User: How can a nanobody grip a site where an exposed leucine sits among glutamates, polar side chains and backbone carbonyls? The target is an antibiotic biosynthesis monooxygenase from Eubacteriales.

Target: MVVKFVTMVIKPEKRDLFIDATRENQTNSQLEEGVAIFDFYQAKDDPNKFILYESYYSEKGMEIHMTTQHYKKWKEAVDDCFAAPLERVYFGDVVKDINDIQAQVCPT

Starting nanobody: EVQLVESGGGLVQTGDSLRLSCAASGSDVSSLVTAWFRQAPGKQRELVARVLTDGTRNYADFAKVRFTISRDTAKQTVYLQMSSLRPEDTAVYYCAVEETYTPYWGQGTQVTVSS

Computed backbone of the complex, before any changes:
């Protein structure tokens, strides 16, 4: 399991465009076999701050996601939306025993 | 290339059950990720349930107890069995698949749950 949090701070005038583009990417990403979670949140205290919570079953699943047309379309659409550099943080199997490889199942 | 047609929607009352059907053509649904999404008025489209190619099923939290996704390979049809329906389940329900990194969407079927 690869877990990725992306924090994004958005220019106010680009917020609606950013939301629409990210919702489209989210719904198409949820069709990918390698994507376990693809959740999109707005901060309660800042309407221009957002987090993507992404979880992939493997490194390969994350690599495949970055080759999709919906990812490339999103990246192009939102390129000019950011008020600050994106922050990306990666985690492994922090919720699961990494030594329990024989289970090989993410909870359904 | 892949075509999806949803059916089975309608007007029902709180507590009722409905079974949605998605007829697929142009590919074998048993070899694809298949999913149901819904979109309520003024809200974003959201995943309800999906079946992975290995048969693993994933459900949104609101659907885990009340909804069941299934497939009938002989009929090339994907189902969503919905029970204990509530007014907040009112939405357009979409069938979707992914083939070769390309998503395909149906036109949607309206489900309206009255109180």
């Amino acid at each position: 399991m690869v877990v990725k949090f992306v924090t994004m701070v958005i220019k106010p005038e680009k917020r609606d465009l950013f939301i629409d583009a990210t919702r489209e990417n989210q719904t198409n990403s949820q069709l990918e076999e390698g994507v376990a979670i693809f959740d999109f949140y707005q901060a309660k205290d800042d309407p221009n701050k957002f987090i993507l919570y992404e979880s992939y079953y493997s490194e390969k699943g994350m690599e495949i996601h970055m080759t999709t047309q919906h990812y490339k379309k999103w990246k192009e659409a939102v390129d000019d939306c950011f008020a600050a550099p994106l922050e990306r943080v990666y985690f492994g199997d922090v919720v699961k025993d990494i030594n329990d490889i024989q289970a090989q199942v993410c909870p359904t | 290339e892949v075509q999806l047609v949803e059916s089975g929607g309608g007007l029902v009352q709180t507590g009722d059950s409905l079974r949605l059907s998605c007829a697929a053509s142009g590919s074998d649904v048993s070899s694809l990720v298949t999913a149901w999404f819904r979109q309520a008025p003024g809200k974003q489209r959201e995943l309800v349930a999906r079946v992975l190619t290995d048969g693993t099923r994933n459900y949104a939290d609101f659907a885990k107890v009340r909804f069941t996704i299934s497939r009938d390979t002989a009929k090339q049809t994907v189902y969503l069995q919905m029970s204990s329906l509530r007014p907040e389940d009112t939405a357009v329900y979409y069938c979707a698949v992914e083939e070769t990194y390309t998503p395909y969407w149906g036109q949607g079927t309206q489900v309206t749950v009255s109180s």

Advisor: A binder has to cover nonpolar surface while replacing the hydrogen bonds that polar groups make with water. All structures and outcomes here are computed predictions, not laboratory measurements. Residues are numbered sequentially along each chain, not by an antibody scheme.

User: What happens with histidine in place of the binder's Arg50, in CDR2, and valine in place of Ala96, in CDR3?

Advisor: Predicted affinity is far lower. Arg50 hydrogen-bonds to target Tyr57 and the backbone of Gln30, Glu32 and Val35, while Ala96 rests against target Leu31. The variant has no reliable docked position, and the two effects cannot be separated. The starting sequence remains the working design.

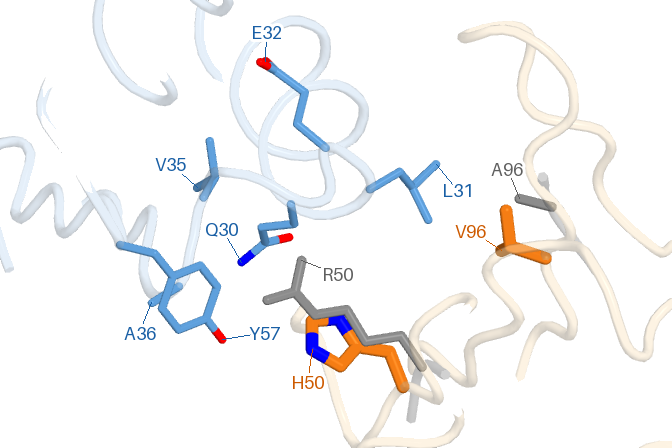
Histidine in place of Arg50 and valine in place of Ala96, old side chains gray and new orange, with target residues including Gln30, Leu31 and Tyr57 in blue. Only one of the repeated predictions is pictured each time, with dashes for its possible hydrogen bonds; the description keeps to bonds found in a majority of the models.

User: And leucine in place of Arg57, in CDR2?

Advisor: It scores about the same and is not kept. Neither side chain touches the target consistently.

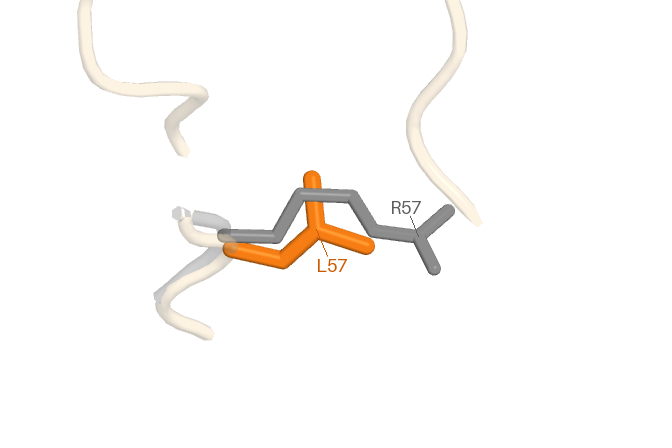
Leucine in place of Arg57, with no target residue near enough to draw.

User: What about asparagine in place of Thr53 with glycine in place of Arg57, both in CDR2?

Advisor: The pair scores below the working design. Asparagine keeps threonine's hydrogen bond and packing with target Glu33, and position 57 still lacks a steady partner, so the contacts leave the drop unexplained.

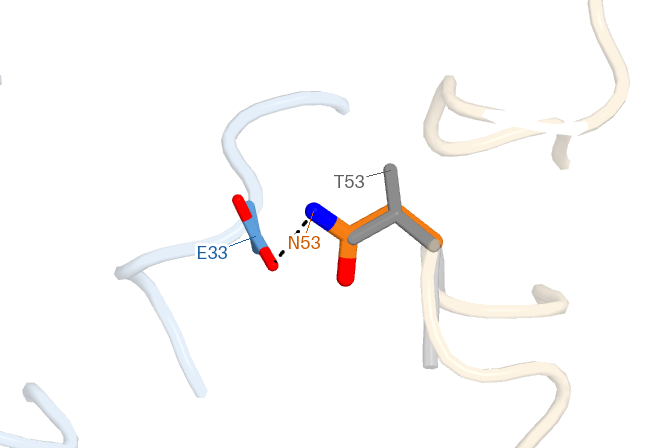
Asparagine in place of Thr53, beside target Glu33.

User: In CDR3, what does asparagine in place of Glu98 do?

Advisor: It gives a better predicted binder, which becomes the working design. Glutamate lies against target Leu31 and Glu32; asparagine still touches Leu31 and adds a hydrogen bond to its backbone. That bond may help, as may removing a negative charge beside an acidic loop.

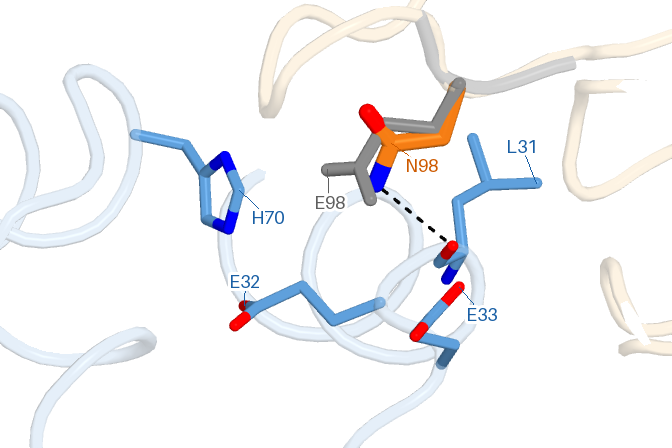
Asparagine in place of Glu98, with target Leu31, Glu32, Glu33 and His70.

User: How does isoleucine in place of Val33, in CDR1, fare?

Advisor: It is inferior by the score. Valine touches target Leu31 and Glu33, and isoleucine also reaches Glu32. The extra carbon may crowd the loop or shield a charge from water.

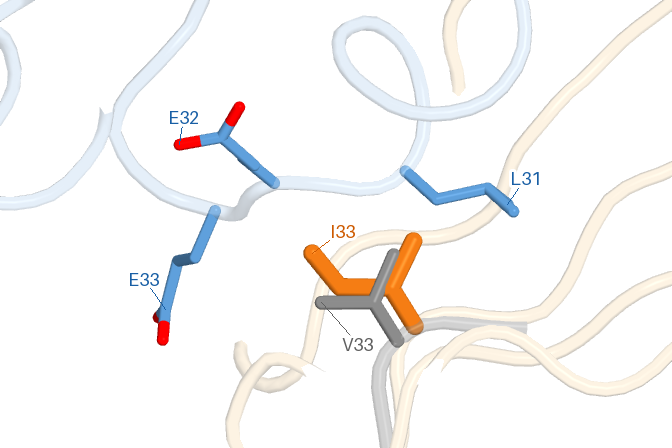
Isoleucine in place of Val33, with target Leu31, Glu32 and Glu33.

User: What about methionine in place of Arg50?

Advisor: The nanobody is far less likely to bind, by the model. Methionine leans on target Leu31, and binder Thr53 gains a backbone hydrogen bond with target Glu33, but arginine's hydrogen bonds vanish. Nonpolar contact apparently cannot replace a guanidinium group donating to backbone carbonyls.

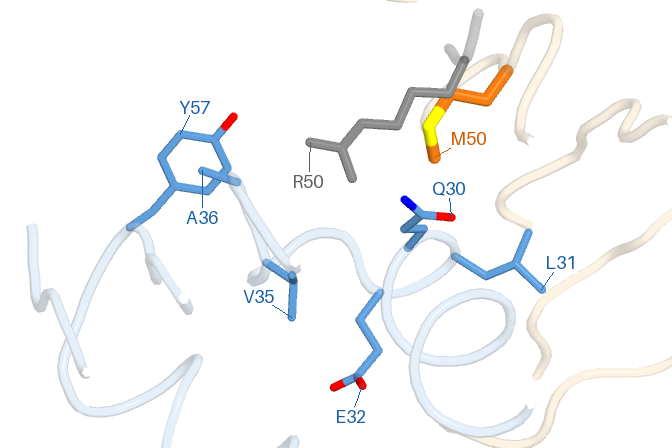
Methionine in place of Arg50, with target Gln30, Leu31, Glu32, Val35 and Tyr57.

User: And arginine in place of Leu52, in CDR2?

Advisor: Predicted affinity is essentially unchanged, so leucine stays. In the working design it rests on target Glu33; arginine adds a salt bridge there and touches target Tyr57. The cost of stripping water from both charges may cancel the gain.

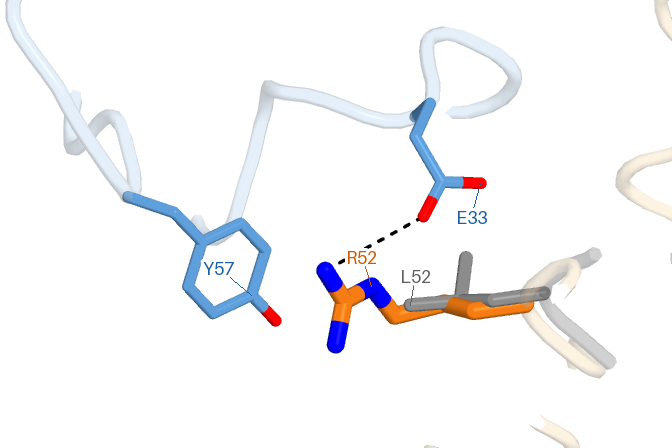
Arginine in place of Leu52, with target Glu33 and Tyr57.

User: The next step puts methionine in place of Asn58, also in CDR2. What follows?

Advisor: The result is a poorer predicted binder. Asparagine sits against target Pro107, whereas methionine only grazes target Tyr57, perhaps leaving a greasy side chain mostly exposed.

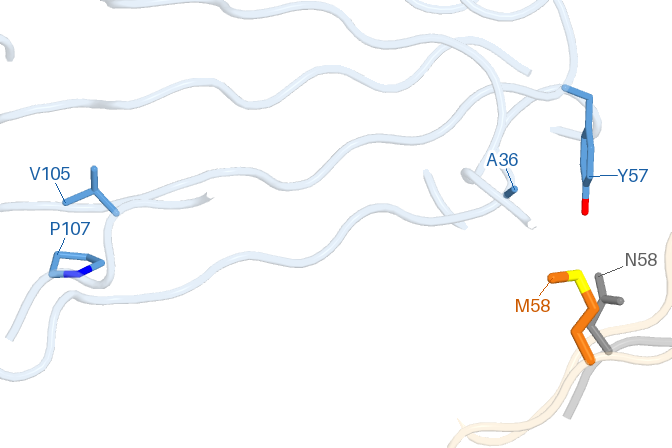
Methionine in place of Asn58, with target Ala36, Tyr57, Val105 and Pro107.

User: What does leucine in place of Arg50 do?

Advisor: It scores far below the working design, and the model cannot place it reliably. Leucine's side chain donates no hydrogen bonds, so losing arginine's network is again the likely cause.

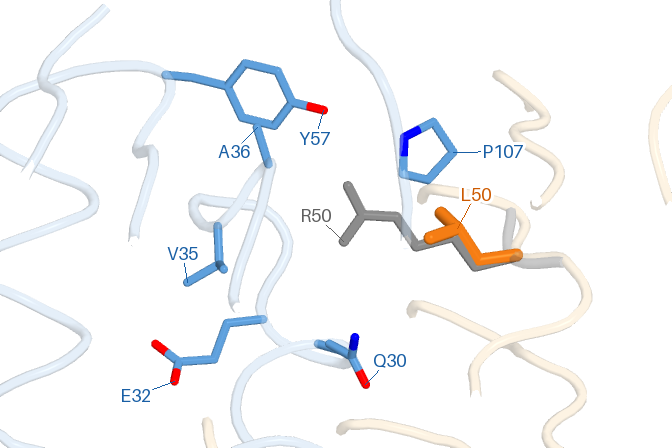
Leucine in place of Arg50, overlaid on the earlier design's pose, with target Gln30, Glu32, Val35 and Tyr57.

User: How about valine in place of Tyr59, in CDR2, with lysine in place of Asn98?

Advisor: Predicted affinity is lower. Valine loses tyrosine's faint contact with target Pro107. Lysine touches target Leu31 and His70 but lacks asparagine's bond to the backbone. Binder Tyr101 also leaves target Ile64, and binder Pro103 and Trp105 lose their contacts with target Asn28. Lysine may displace CDR3, though neither mutation is tested alone.

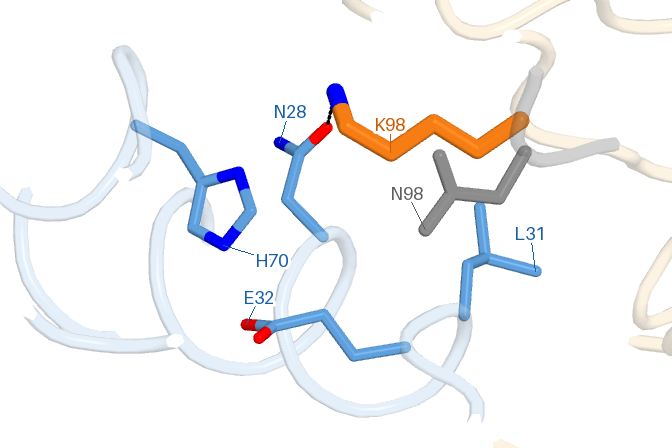
Lysine in place of Asn98, with target Asn28, Leu31, Glu32 and His70.

User: And aspartate in place of Asn58 with arginine in place of Tyr101, in CDR3?

Advisor: This variant is far inferior by the score. The original residues touch target Pro107 and Ile64, respectively. With both replaced by charged side chains, no dependable complex emerges to show which matters more.

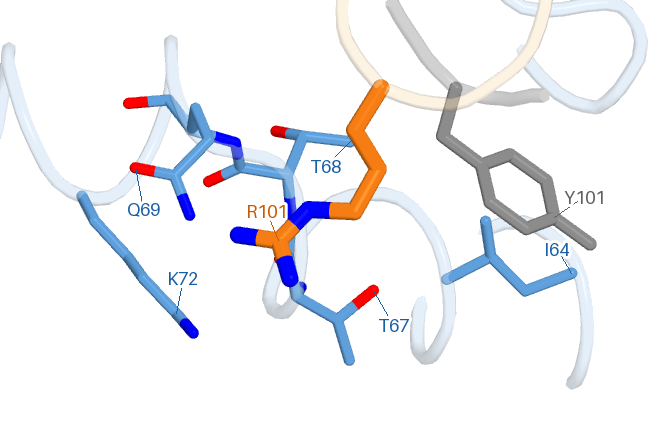
Arginine in place of Tyr101, overlaid on the earlier design's pose, with target Ile64, Thr68 and Lys72.

User: What about lysine in place of Arg50 with alanine in place of Asn58?

Advisor: By the model, it is less likely to bind. Lysine still bonds to the backbone of target Gln30 and Val35 but misses Glu32 and Tyr57, suggesting that one amine cannot span what a guanidinium does. Alanine's loss of target Pro107 may contribute, and binder Pro103 and Trp105 again let go of target Asn28.

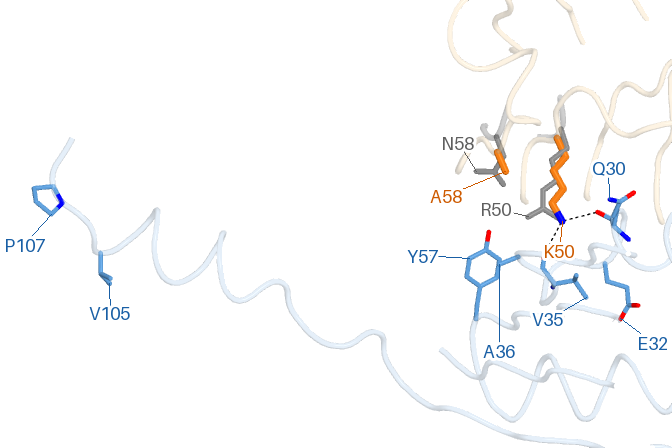
Lysine in place of Arg50 and alanine in place of Asn58, with target Gln30, Glu32, Val35, Tyr57 and Pro107.

User: What happens with histidine in place of Tyr101?

Advisor: Predicted affinity is higher, and the mutation joins the working design. Both rings lie against target Ile64, but binder Pro103 now also reaches target His70. The smaller ring may let CDR3 settle closer.

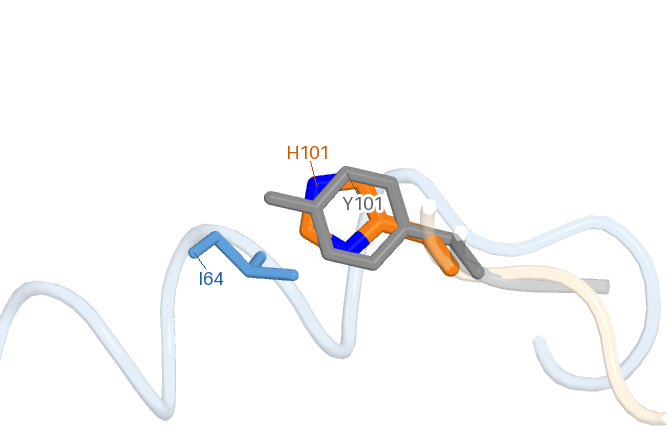
Histidine in place of Tyr101, beside target Ile64.

User: And glutamine in place of Tyr59 with valine in place of Asn98?

Advisor: That makes a much poorer predicted binder. Position 59 has no lasting contact before or after. Valine touches target Leu31, but its side chain cannot bond to the backbone. Binder Arg50, His101 and Pro103 also lose target Tyr57, Ile64 and Asn28, respectively. Valine is the likelier cause, although this step does not isolate it.

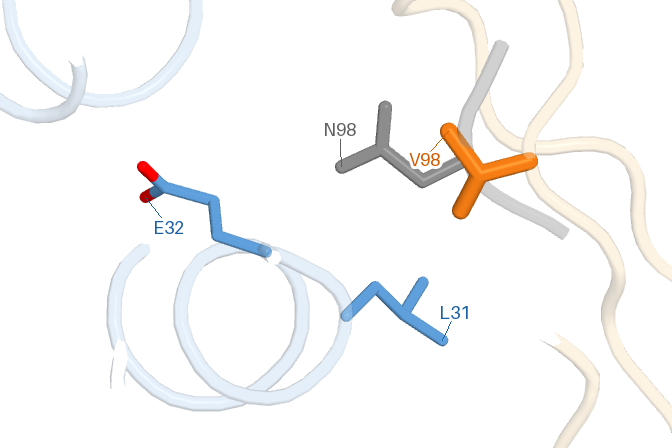
Valine in place of Asn98, with target Leu31 and Glu32.

User: What about alanine in place of Thr34, in CDR1, with asparagine in place of Thr100, in CDR3?

Advisor: Together they score above the working design, and both are kept. Neither position contacts the target steadily, before or after, though binder framework residue Arg45 gains a backbone hydrogen bond with target Arg23. The benefit is presumably indirect and cannot be assigned to either mutation.

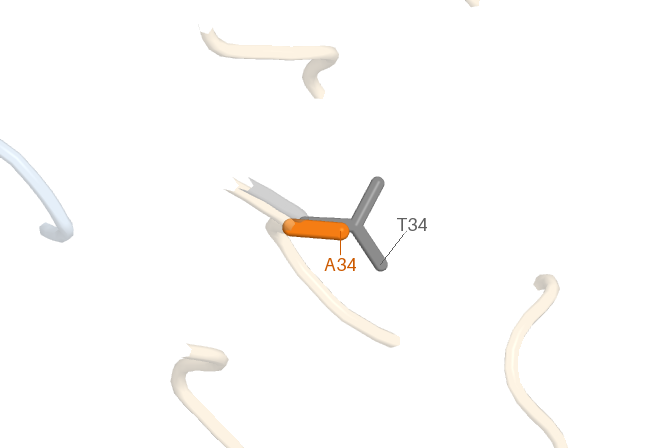
Alanine in place of Thr34, with no target residue near enough to draw.

User: How does methionine in place of Ala96 fare?

Advisor: Predicted affinity is far lower, so alanine stays. Methionine reaches target Thr27 as well as Leu31, and binder Leu52 gains target Tyr57. However, binder Phe37, Arg45 and His101 lose their contacts with target Leu31, Arg23 and Ile64, respectively. The long side chain probably wedges into an already filled space.

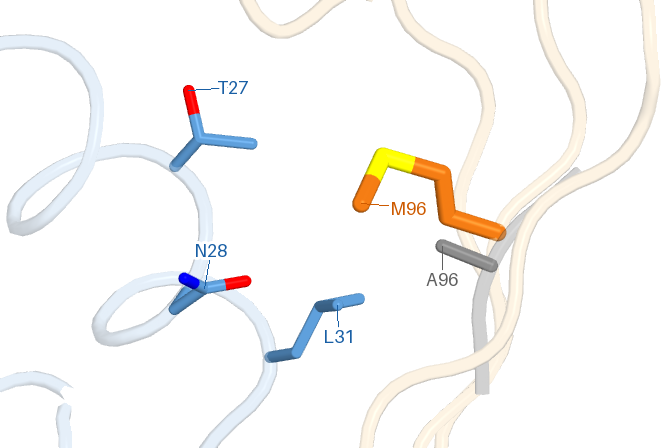
Methionine in place of Ala96, with target Thr27, Asn28 and Leu31.

User: Which design is best overall?

Advisor: The one carrying Ala34, Asn98, Asn100 and His101 is far superior to the start by the score, with a confidently modelled interface.

Final nanobody: EVQLVESGGGLVQTGDSLRLSCAASGSDVSSLVAAWFRQAPGKQRELVARVLTDGTRNYADFAKVRFTISRDTAKQTVYLQMSSLRPEDTAVYYCAVNENHTPYWGQGTQVTVSS

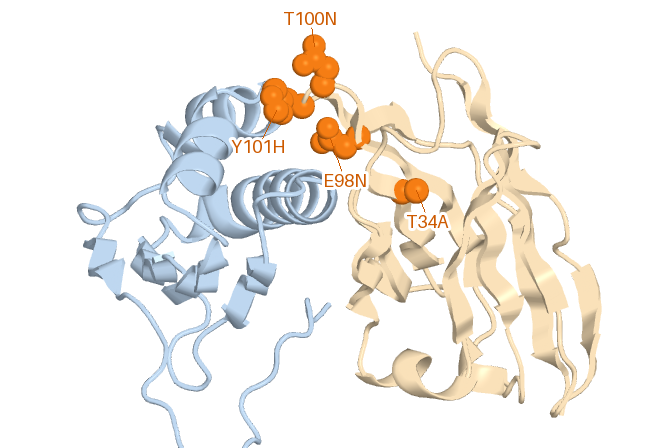
The final complex, target pale blue and binder pale orange, with side chains that differ from the start as orange spheres.

User: What does this target want from a binder?

Advisor: The predictions favor arginine at binder position 50, bonding to the target's backbone and Tyr57; every variant replacing it scores lower. They also favor a snug enclosure for target Leu31, formed by binder Val33, Ala96 and Asn98 with framework Phe37 and Trp105, though those two aromatics are never varied.

At position 98, neutral, polar asparagine is preferred. Its bond to the target backbone is absent from the final model, so that bond may not be the whole explanation. Histidine suits position 101, against target Ile64, and Thr53 and Asn58 are best retained on this evidence.

The predictions argue against extra bulk at 33 or 96, nonpolar side chains at 50, and glutamate at 98 beside the target's acidic loop. Added contacts, even a salt bridge, do not by themselves raise predicted affinity.